Mutating a minibinder against a DUF1330 domain-containing protein

The target is a bacterial DUF1330 domain-containing protein: MVEKYVDPTRDAFRTFRSLTSESEIHMLNLIRLRHSALYPEGHERHGQVVSSEDAYRAYGEESRPILKLVGGSIVYSANFELVLIGPESEHWDIVFIAQYPSTDAFVSMVKNPDYQKAVVHRQAAVCTSRLIRLSPKKAGDLFG

The starting minibinder is: NDDIDVSGLSPEEKKEAGKIAFRLLEAVIAYMAANGGGSADSEEDDEALLLFRFIQNLQRQLQ

Folding the sequences together gives this model.
Amino acid sequence: MVEKYVDPTRDAFRTFRSLTSESEIHMLNLIRLRHSALYPEGHERHGQVVSSEDAYRAYGEESRPILKLVGGSIVYSANFELVLIGPESEHWDIVFIAQYPSTDAFVSMVKNPDYQKAVVHRQAAVCTSRLIRLSPKKAGDLFG
Amino acid sequence: NDDIDVSGLSPEEKKEAGKIAFRLLEAVIAYMAANGGGSADSEEDDEALLLFRFIQNLQRQLQ
């Protein structure tokens, strides 16, 4: 089994769709970038020296109109500094949370052909990642 | 299991298969754009999404 964690598995996506929600969902993104971007054969950037940072930025810029179209937005962004408790080698390069108004909003985004064009940049940039679905709660004290 | 077995392909065959996979991806994208894709309720868009997944998995295995 390939353990890249760049794109969702078929089974994981099926489970995601089964968690139907007409209420806002949050998608927590933990991204580790490749040293340099790796574009597929046939892509205009294949064989070019492209930093993974530039590739991920291209993904962000090209996907932003589709994110807005489905009613999504970035609601949290941070610079990664340290995993204080965890495996010693664990690190992340990009950390953010995107909100979507519903499960169907996320599904519509990934079905969008312009998104599927944009996502080639993400696939070129990302070494490994986590994409974690959350149902948001009101912020409060430590347990609420 | 998302893996596709490409172990019988030479490096040159993998390169050519990669070019074909990318052309297929572009074709599916173009088809959906012409037909107004991106609806969560569309069965046609569900089929296209399966095709994207197949192509993306193939590209990963060919790298």
């Amino acid at each position: 089994m390939v353990e890249k964690y760049v794109d969702p598995t078929r089974d994981a996506f099926r489970t995601f769709r089964s968690l139907t929600s007409e209420s806002e969902i949050h998608m927590l993104n933990l991204i580790r970038l490749r040293h340099s971007a790796l574009y597929p054969e046939g892509h205009e950037r294949h064989g070019q020296v492209v930093s993974s940072e530039d590739a991920y930025r291209a993904y962000g810029e090209e996907s932003r109109p589709i994110l807005k179209l489905v009613g999504g937005s970035i609601v949290y962004s941070a610079n990664f500094e340290l995993v204080l408790i965890g495996p010693e080698s664990e690190h992340w390069d990009i950390v953010f949370i995107a909100q979507y108004p519903s499960t169907d909003a996320f599904v519509s985004m990934v079905k969008n052909p312009d998104y599927q064009k944009a996502v080639v940049h993400r696939q070129a940039a990302v070494c490994t990642s986590r994409l974690i679905r959350l149902s948001p709660k009101k912020a409060g004290d430590l347990f609420g | 299991n998302d893996d596709i077995d490409v172990s019988g392909l030479s490096p040159e065959e993998k390169k050519e298969a990669g070019k074909i996979a990318f052309r297929l991806l572009e074709a599916v994208i173009a088809y959906m754009a012409a037909n107004g894709g991106g609806s969560a309720d569309s069965e046609e868009d569900d089929e296209a999404l399966l095709l994207f997944r197949f192509i993306q998995n193939l590209q990963r295995q060919l790298q």

All structures and binding outcomes here are computational predictions, not laboratory measurements.

1. Problem: Does p.Asp3Tyr reduce predicted affinity relative to the parent, meaning the best binder so far? Solution: Yes, sharply. Binder Asp3, in the N-terminal loop, has no lasting target contact, yet with tyrosine the complex cannot be modelled reliably. The contacts do not explain this, and the starting binder remains the parent.

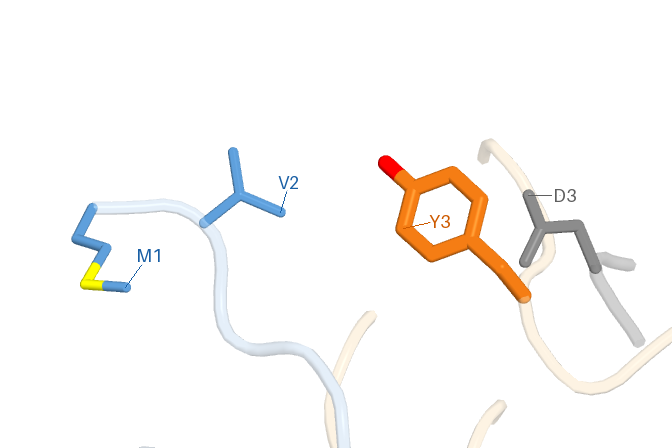
p.Asp3Tyr near target Met1 and Val2, with the old side chain gray, the new one orange and target residues blue. The close-ups each come from a single predicted structure, whose polar contacts are dashed; a bond that most other predictions lack is treated as absent in the text.

2. Problem: What is the expected binding outcome of p.Asp2Tyr/p.Phe22Leu/p.Leu50Arg/p.Phe52Trp? Solution: Probably much diminished binding, with no dependable placement. Binder Asp2 has no steady partner, but Phe22 in helix 1 covers target Pro40, Gly42 and His43. In helix 2, Leu50 meets target Arg10 and Phe52 meets target Gln116. Arginine facing arginine may repel, though no mutation is isolated.

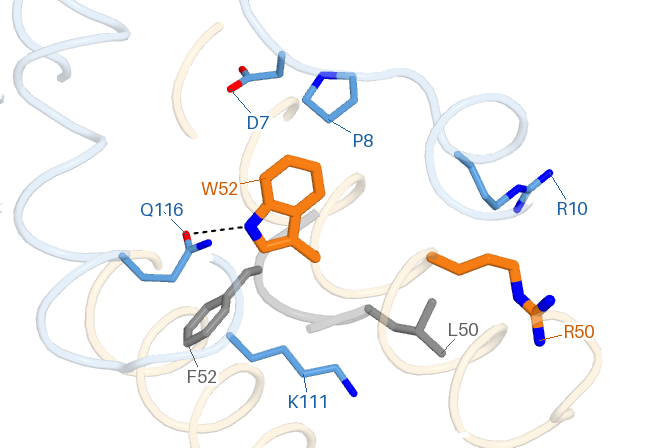
p.Phe52Trp and p.Leu50Arg with target Arg10, Lys111 and Gln116.

3. Problem: Would p.Asp3Gly/p.Lys19Gln/p.Ala33Phe/p.Gln61Glu make a stronger or a weaker candidate? Solution: Far weaker, it seems, and its position is uncertain. Binder Lys19 and Gln61 only graze the target, while Ala33 in helix 1 rests on target Pro113. Phenylalanine might crowd that spot, but losing binder Asp3 could also be responsible.

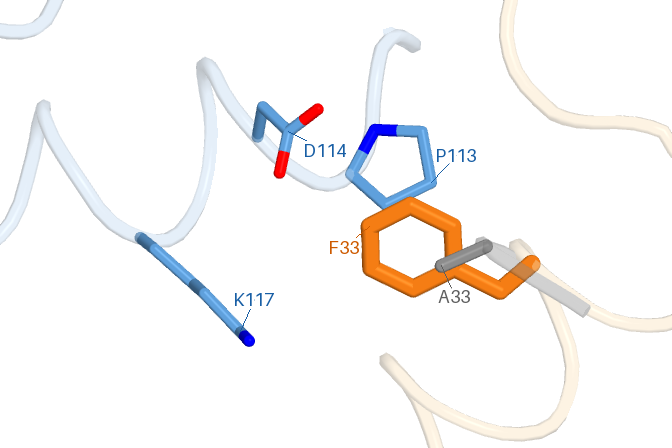
p.Ala33Phe beside target Pro113, Asp114 and Lys117.

4. Problem: Is p.Lys19Glu/p.Asp46Asn/p.Phe52Leu/p.Gln59Arg predicted to bind better? Solution: No, much worse, with no trustworthy model of the complex. The mutations remove the charge that binder Asp46 in helix 2 pairs with target Arg17 and Lys111, and put an acid near target Glu41. They also alter the side chains meeting target Gln116 and Pro40. Any of these could contribute.

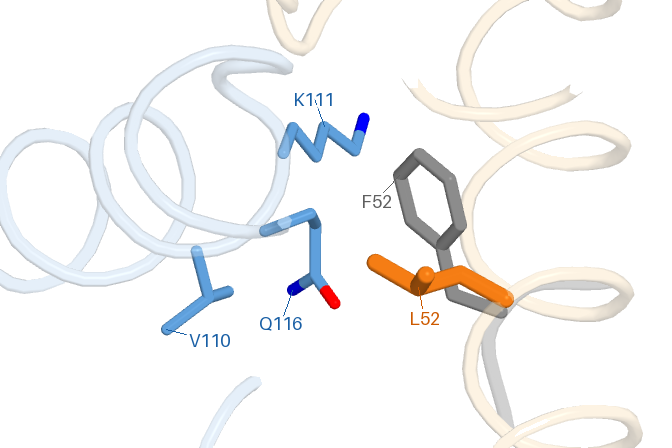
p.Phe52Leu laid onto the parent's pose, with target Val110, Lys111 and Gln116.

5. Problem: Does p.Asp3Asn/p.Leu49Val reduce modelled affinity? Solution: Yes, greatly, and the binder finds no reliable position. Binder Leu49 in helix 2 lies against the hydrophobic target Phe13 and Val110. Valine is shorter and less suited to a helix, which may matter, but binder Asp3 is again replaced too.

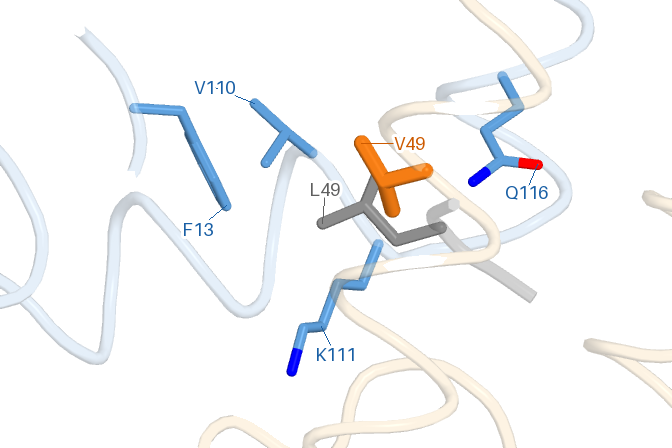
p.Leu49Val with target Phe13, Val110, Lys111 and Gln116.

6. Problem: What outcome is expected from p.Gly38Asn? Solution: Probably diminished binding. Binder residue 38, in the loop between the helices, keeps its backbone hydrogen bond to target Ser108, so the contacts offer no explanation. The loop may prefer glycine's flexibility.

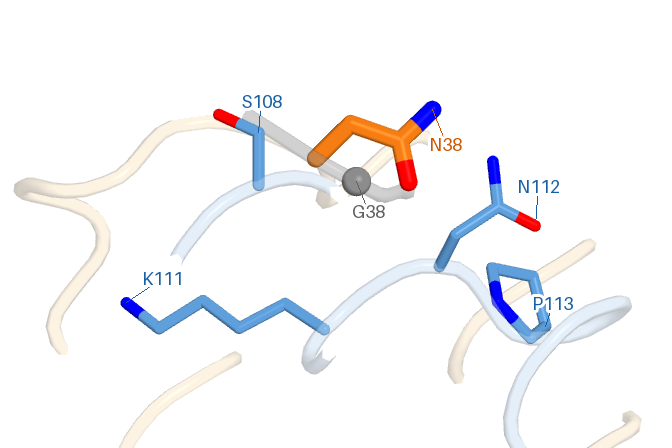
p.Gly38Asn near target Ser108, Lys111, Asn112 and Pro113.

7. Problem: Would p.Gln59Ile be a stronger or a weaker candidate? Solution: Stronger, by the prediction. Both side chains, late in helix 2, lean on target Pro40, whose nonpolar ring plausibly suits isoleucine better. Elsewhere, binder Asp3 gains a salt bridge to target Lys4, and binder Met32 and Arg60 reach target Gln116 and Val6, respectively. This design becomes the parent.

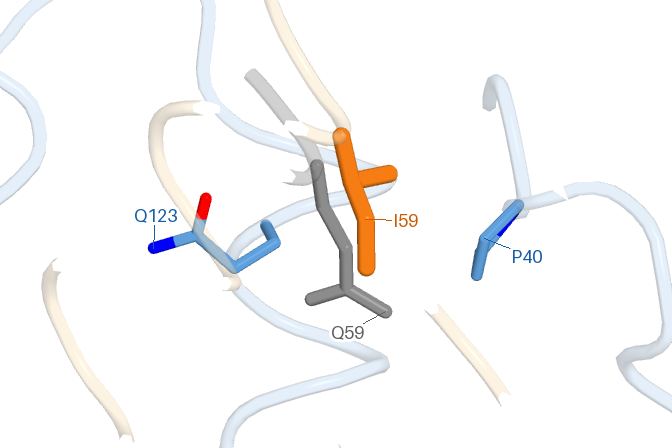
p.Gln59Ile with target Pro40 and Gln123.

8. Problem: Does p.Asp3Gln/p.Asp46Asn improve predicted binding? Solution: No, it falls steeply. Binder Gln3 loses the salt bridge to target Lys4, and Asn46 offers only hydrogen bonds where aspartate formed salt bridges with target Arg17 and Lys111. The binder's central loop also loses backbone bonds to target Ser108 and Lys111. Both charges may matter, but their effects cannot be separated.

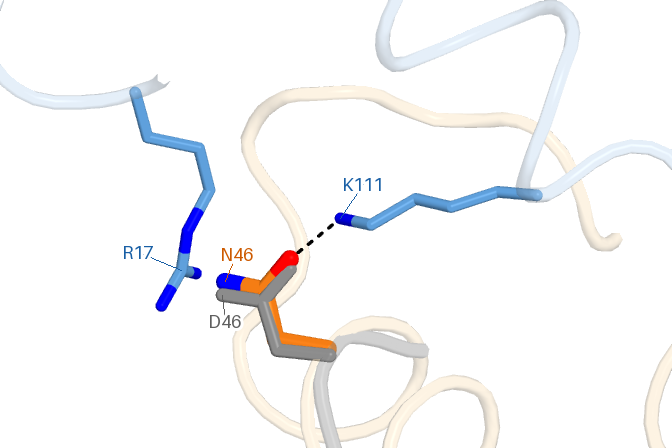
p.Asp46Asn facing target Arg17 and Lys111.

9. Problem: Does p.Gly37Ser reduce predicted affinity? Solution: No, it leaves it about as is. Binder Gly37 in the central loop only brushes target Lys111 and Pro113, and serine holds no contact. Neighboring Gly38 loses its backbone bonds to target Ser108 and Lys111, which suggests they are dispensable. The parent stays.

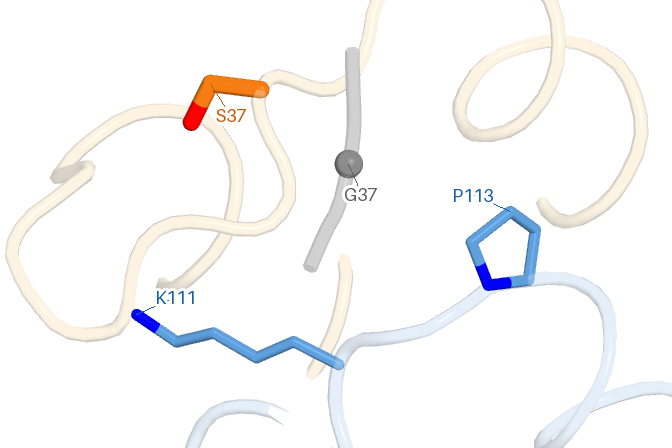
p.Gly37Ser near target Lys111 and Pro113.

10. Problem: What is the expected outcome of p.Phe22Tyr? Solution: Probably unchanged binding. Either ring in binder helix 1 covers target Pro40, Gly42, His43 and Val120. The hydroxyl appears to add nothing, and the parent keeps phenylalanine.

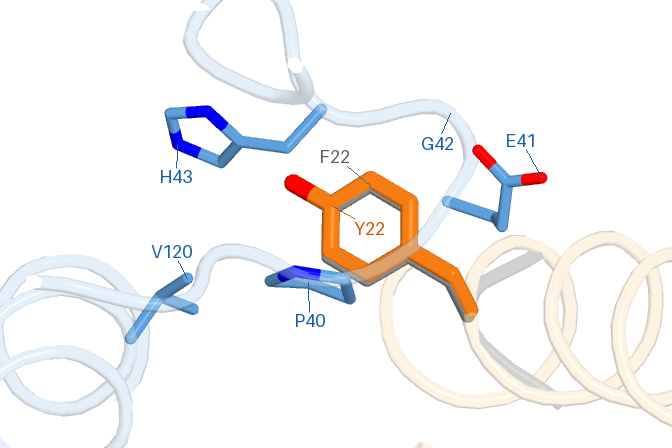
p.Phe22Tyr with target Pro40, Gly42, His43 and Val120.

11. Problem: Would p.Met32Arg/p.Leu50Phe be a stronger or a weaker candidate? Solution: Neither; it is modelled as equivalent. In helix 1, binder Met32 rests against target Lys111 and Gln116, whereas arginine hydrogen-bonds to the former's backbone and to the latter, and touches target Pro113. Binder Phe50 adds target Phe13 to leucine's contact with target Arg10. Losing the binder's Asp3 salt bridge and Gly38 backbone bonds may offset these gains. Neither mutation is kept here.

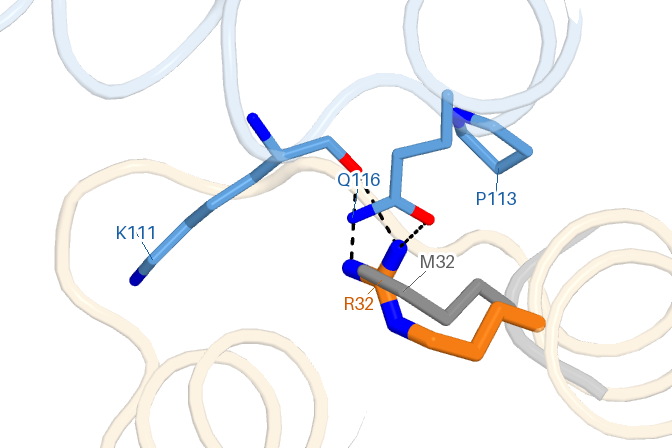
p.Met32Arg with target Lys111, Pro113 and Gln116.

12. Problem: Is p.Met32Arg/p.Gln56Leu predicted to bind better? Solution: Yes, binding goes up. Binder Arg32 now merely skims target Pro113, while Leu56 in helix 2 lies against target Gln123, as glutamine did. Leucine may be cheaper to bury, though it is never tested alone. The binder's Asp3 salt bridge and Gly38 backbone bonds vanish, so neither seems essential. Both mutations join the parent.

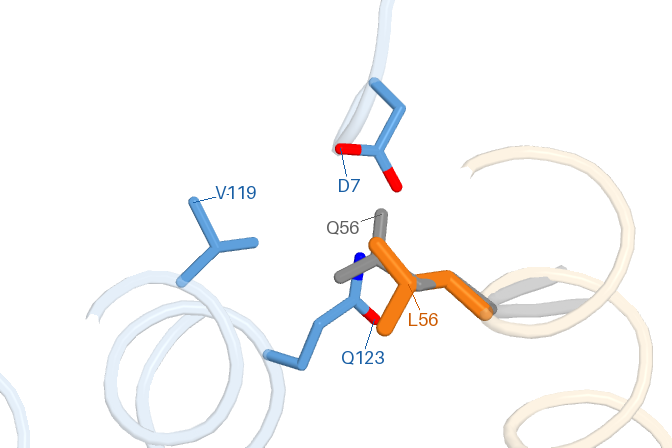
p.Gln56Leu with target Asp7, Val119 and Gln123.

13. Problem: Does p.Phe22His/p.Ala33Leu/p.Ser42Asn/p.Arg60Lys reduce modelled affinity? Solution: Yes, severely, leaving no credible placement. Binder Arg60 in helix 2 touches target Val6, pairs with target Asp7 and hydrogen-bonds to target Gln123, a spread that lysine may not manage. The other mutations make the ring over target Pro40 more polar, add bulk at target Pro113 and alter a loop residue sharing a backbone bond with target Lys111. The cause remains unresolved.

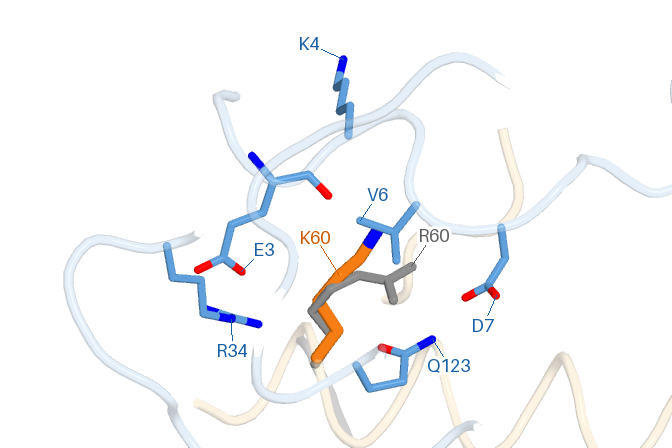
p.Arg60Lys laid onto the parent's pose, with target Val6, Asp7 and Gln123.

14. Problem: What binding outcome is expected from p.Asp2Glu/p.Val28Tyr? Solution: Probably diminished binding. Binder Asp2 forms a salt bridge with target Arg10 in this parent, which the longer glutamate loses. In helix 1, Tyr28 grazes target Gln116, where valine had no contact. Binder Glu47 gains salt bridges to target Arg10 and Arg14, but binder Arg60 parts from target Asp7 and Arg53 from target Phe13, apparently a poor trade.

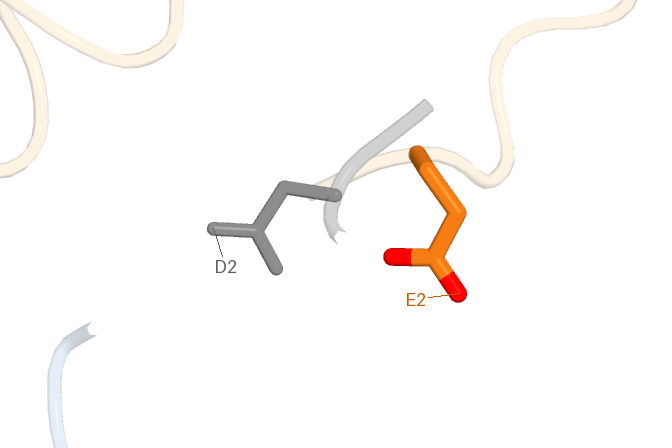
p.Asp2Glu, with the parent laid onto the new pose and no target residue close enough to draw.

15. Problem: Would p.Phe22Tyr make the current parent a stronger or a weaker candidate? Solution: Neither; the prediction is again equivalent. Both rings meet target Pro40, Gly42, His43 and Val120, so this patch seems to accept either. The parent is unchanged.

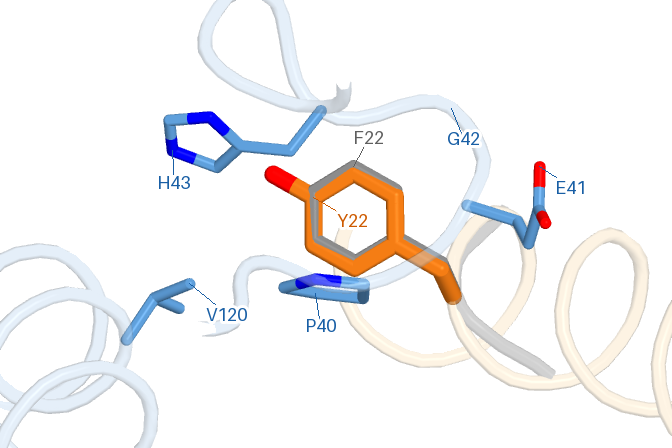
p.Phe22Tyr against target Pro40, Gly42, His43 and Val120.

16. Problem: Does p.Phe22Tyr/p.Val28Tyr/p.Gly38Asp/p.Arg53Trp improve predicted binding? Solution: No, it stays about the same. In helix 2, binder Trp53 keeps arginine's contacts with target Pro8 and Phe13 and adds target Asp7 and Val110. Binder Tyr22 keeps its partners, and Tyr28 brushes target Gln116. However, binder Asp38 loses glycine's light contacts, and the surrounding loop lets go of target Asp104 and Val107. Gains and losses may cancel, and nothing is carried forward.

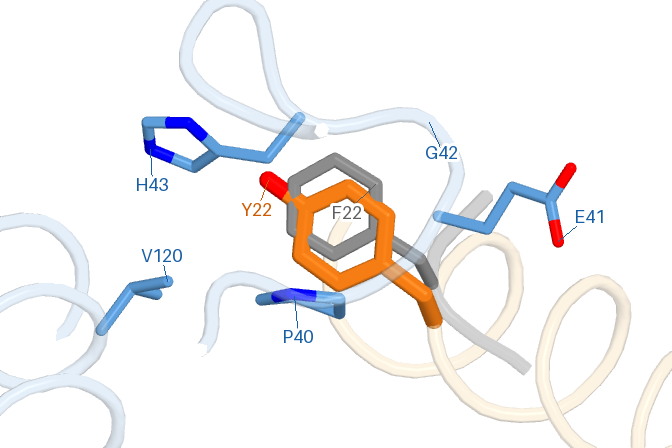
p.Phe22Tyr beside target Pro40, Glu41, Gly42, His43 and Val120.

17. Problem: Does p.Asn1Gln/p.Phe54Ala reduce computed affinity? Solution: No, it is essentially unchanged. Neither the binder's first residue nor position 54 in helix 2 holds a target contact, before or after, which probably explains the tolerance. The parent stays.

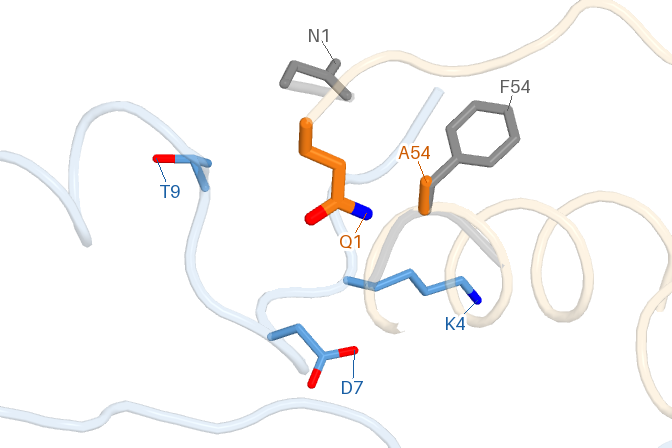
p.Asn1Gln and p.Phe54Ala with target Lys4, Asp7 and Thr9.

18. Problem: What is the expected outcome of p.Val28Ile/p.Gly37Ala/p.Leu50Phe/p.Arg53Trp? Solution: Probably improved binding. Binder Phe50 extends from target Arg10 to Phe13 and Arg14, while binder Trp53 adds target Asp7 and Val110 to Pro8 and Phe13. Binder Ile28 makes no contact, and Ala37 only skims target Pro113. Binder Glu47 gains salt bridges to target Arg10 and Arg14, as binder Ala40 loses backbone bonds to target Ser108 and Lys111. The two rings plausibly work together around target Phe13, since each appeared separately in a neutral design, but no mutation is isolated. All four are kept.

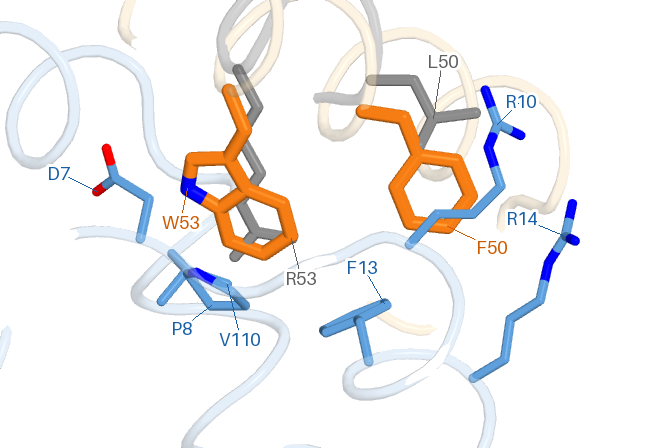
p.Arg53Trp and p.Leu50Phe with target Pro8, Arg10, Phe13, Arg14 and Val110.

The best binder is design 18, carrying p.Val28Ile/p.Met32Arg/p.Gly37Ala/p.Leu50Phe/p.Arg53Trp/p.Gln56Leu/p.Gln59Ile. It has a confidently modelled interface and is predicted to bind far better than the starting binder: NDDIDVSGLSPEEKKEAGKIAFRLLEAIIAYRAANGAGSADSEEDDEALFLFWFILNLIRQLQ

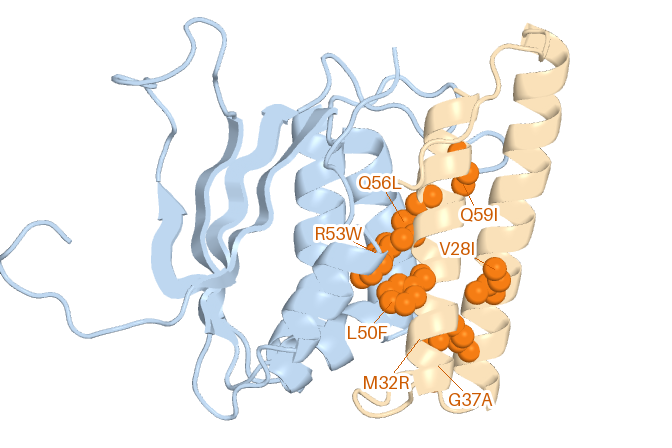
The whole final complex, with the target pale blue, the binder pale orange and side chains that differ from the start as orange spheres.

What does this target want? The predictions favor a hydrophobic face on binder helix 2: Leu49, Phe50 and Trp53 around target Phe13, Phe52 at target Gln116 and Val119, Leu56 at target Gln123, and Ile59 at target Pro40. Of the retained mutations, only p.Gln59Ile is shown to help by itself. Helix 1 supplies phenylalanine or tyrosine at 22 for the target's Pro40 loop, with Ile29 and a small Ala33 at target Pro113.

Around that core, the models favor acids at binder 46 and 47, facing target Arg10, Arg14, Arg17 and Lys111, and arginine at binder 60, near target Val6 and Gln123. They argue against replacing binder Asp3, even though its salt bridge comes and goes, and against asparagine at binder 38. On weaker evidence from combined mutations, they also discourage neutralizing binder Asp46, shortening Leu49, enlarging Ala33 or placing a positive charge at binder 50.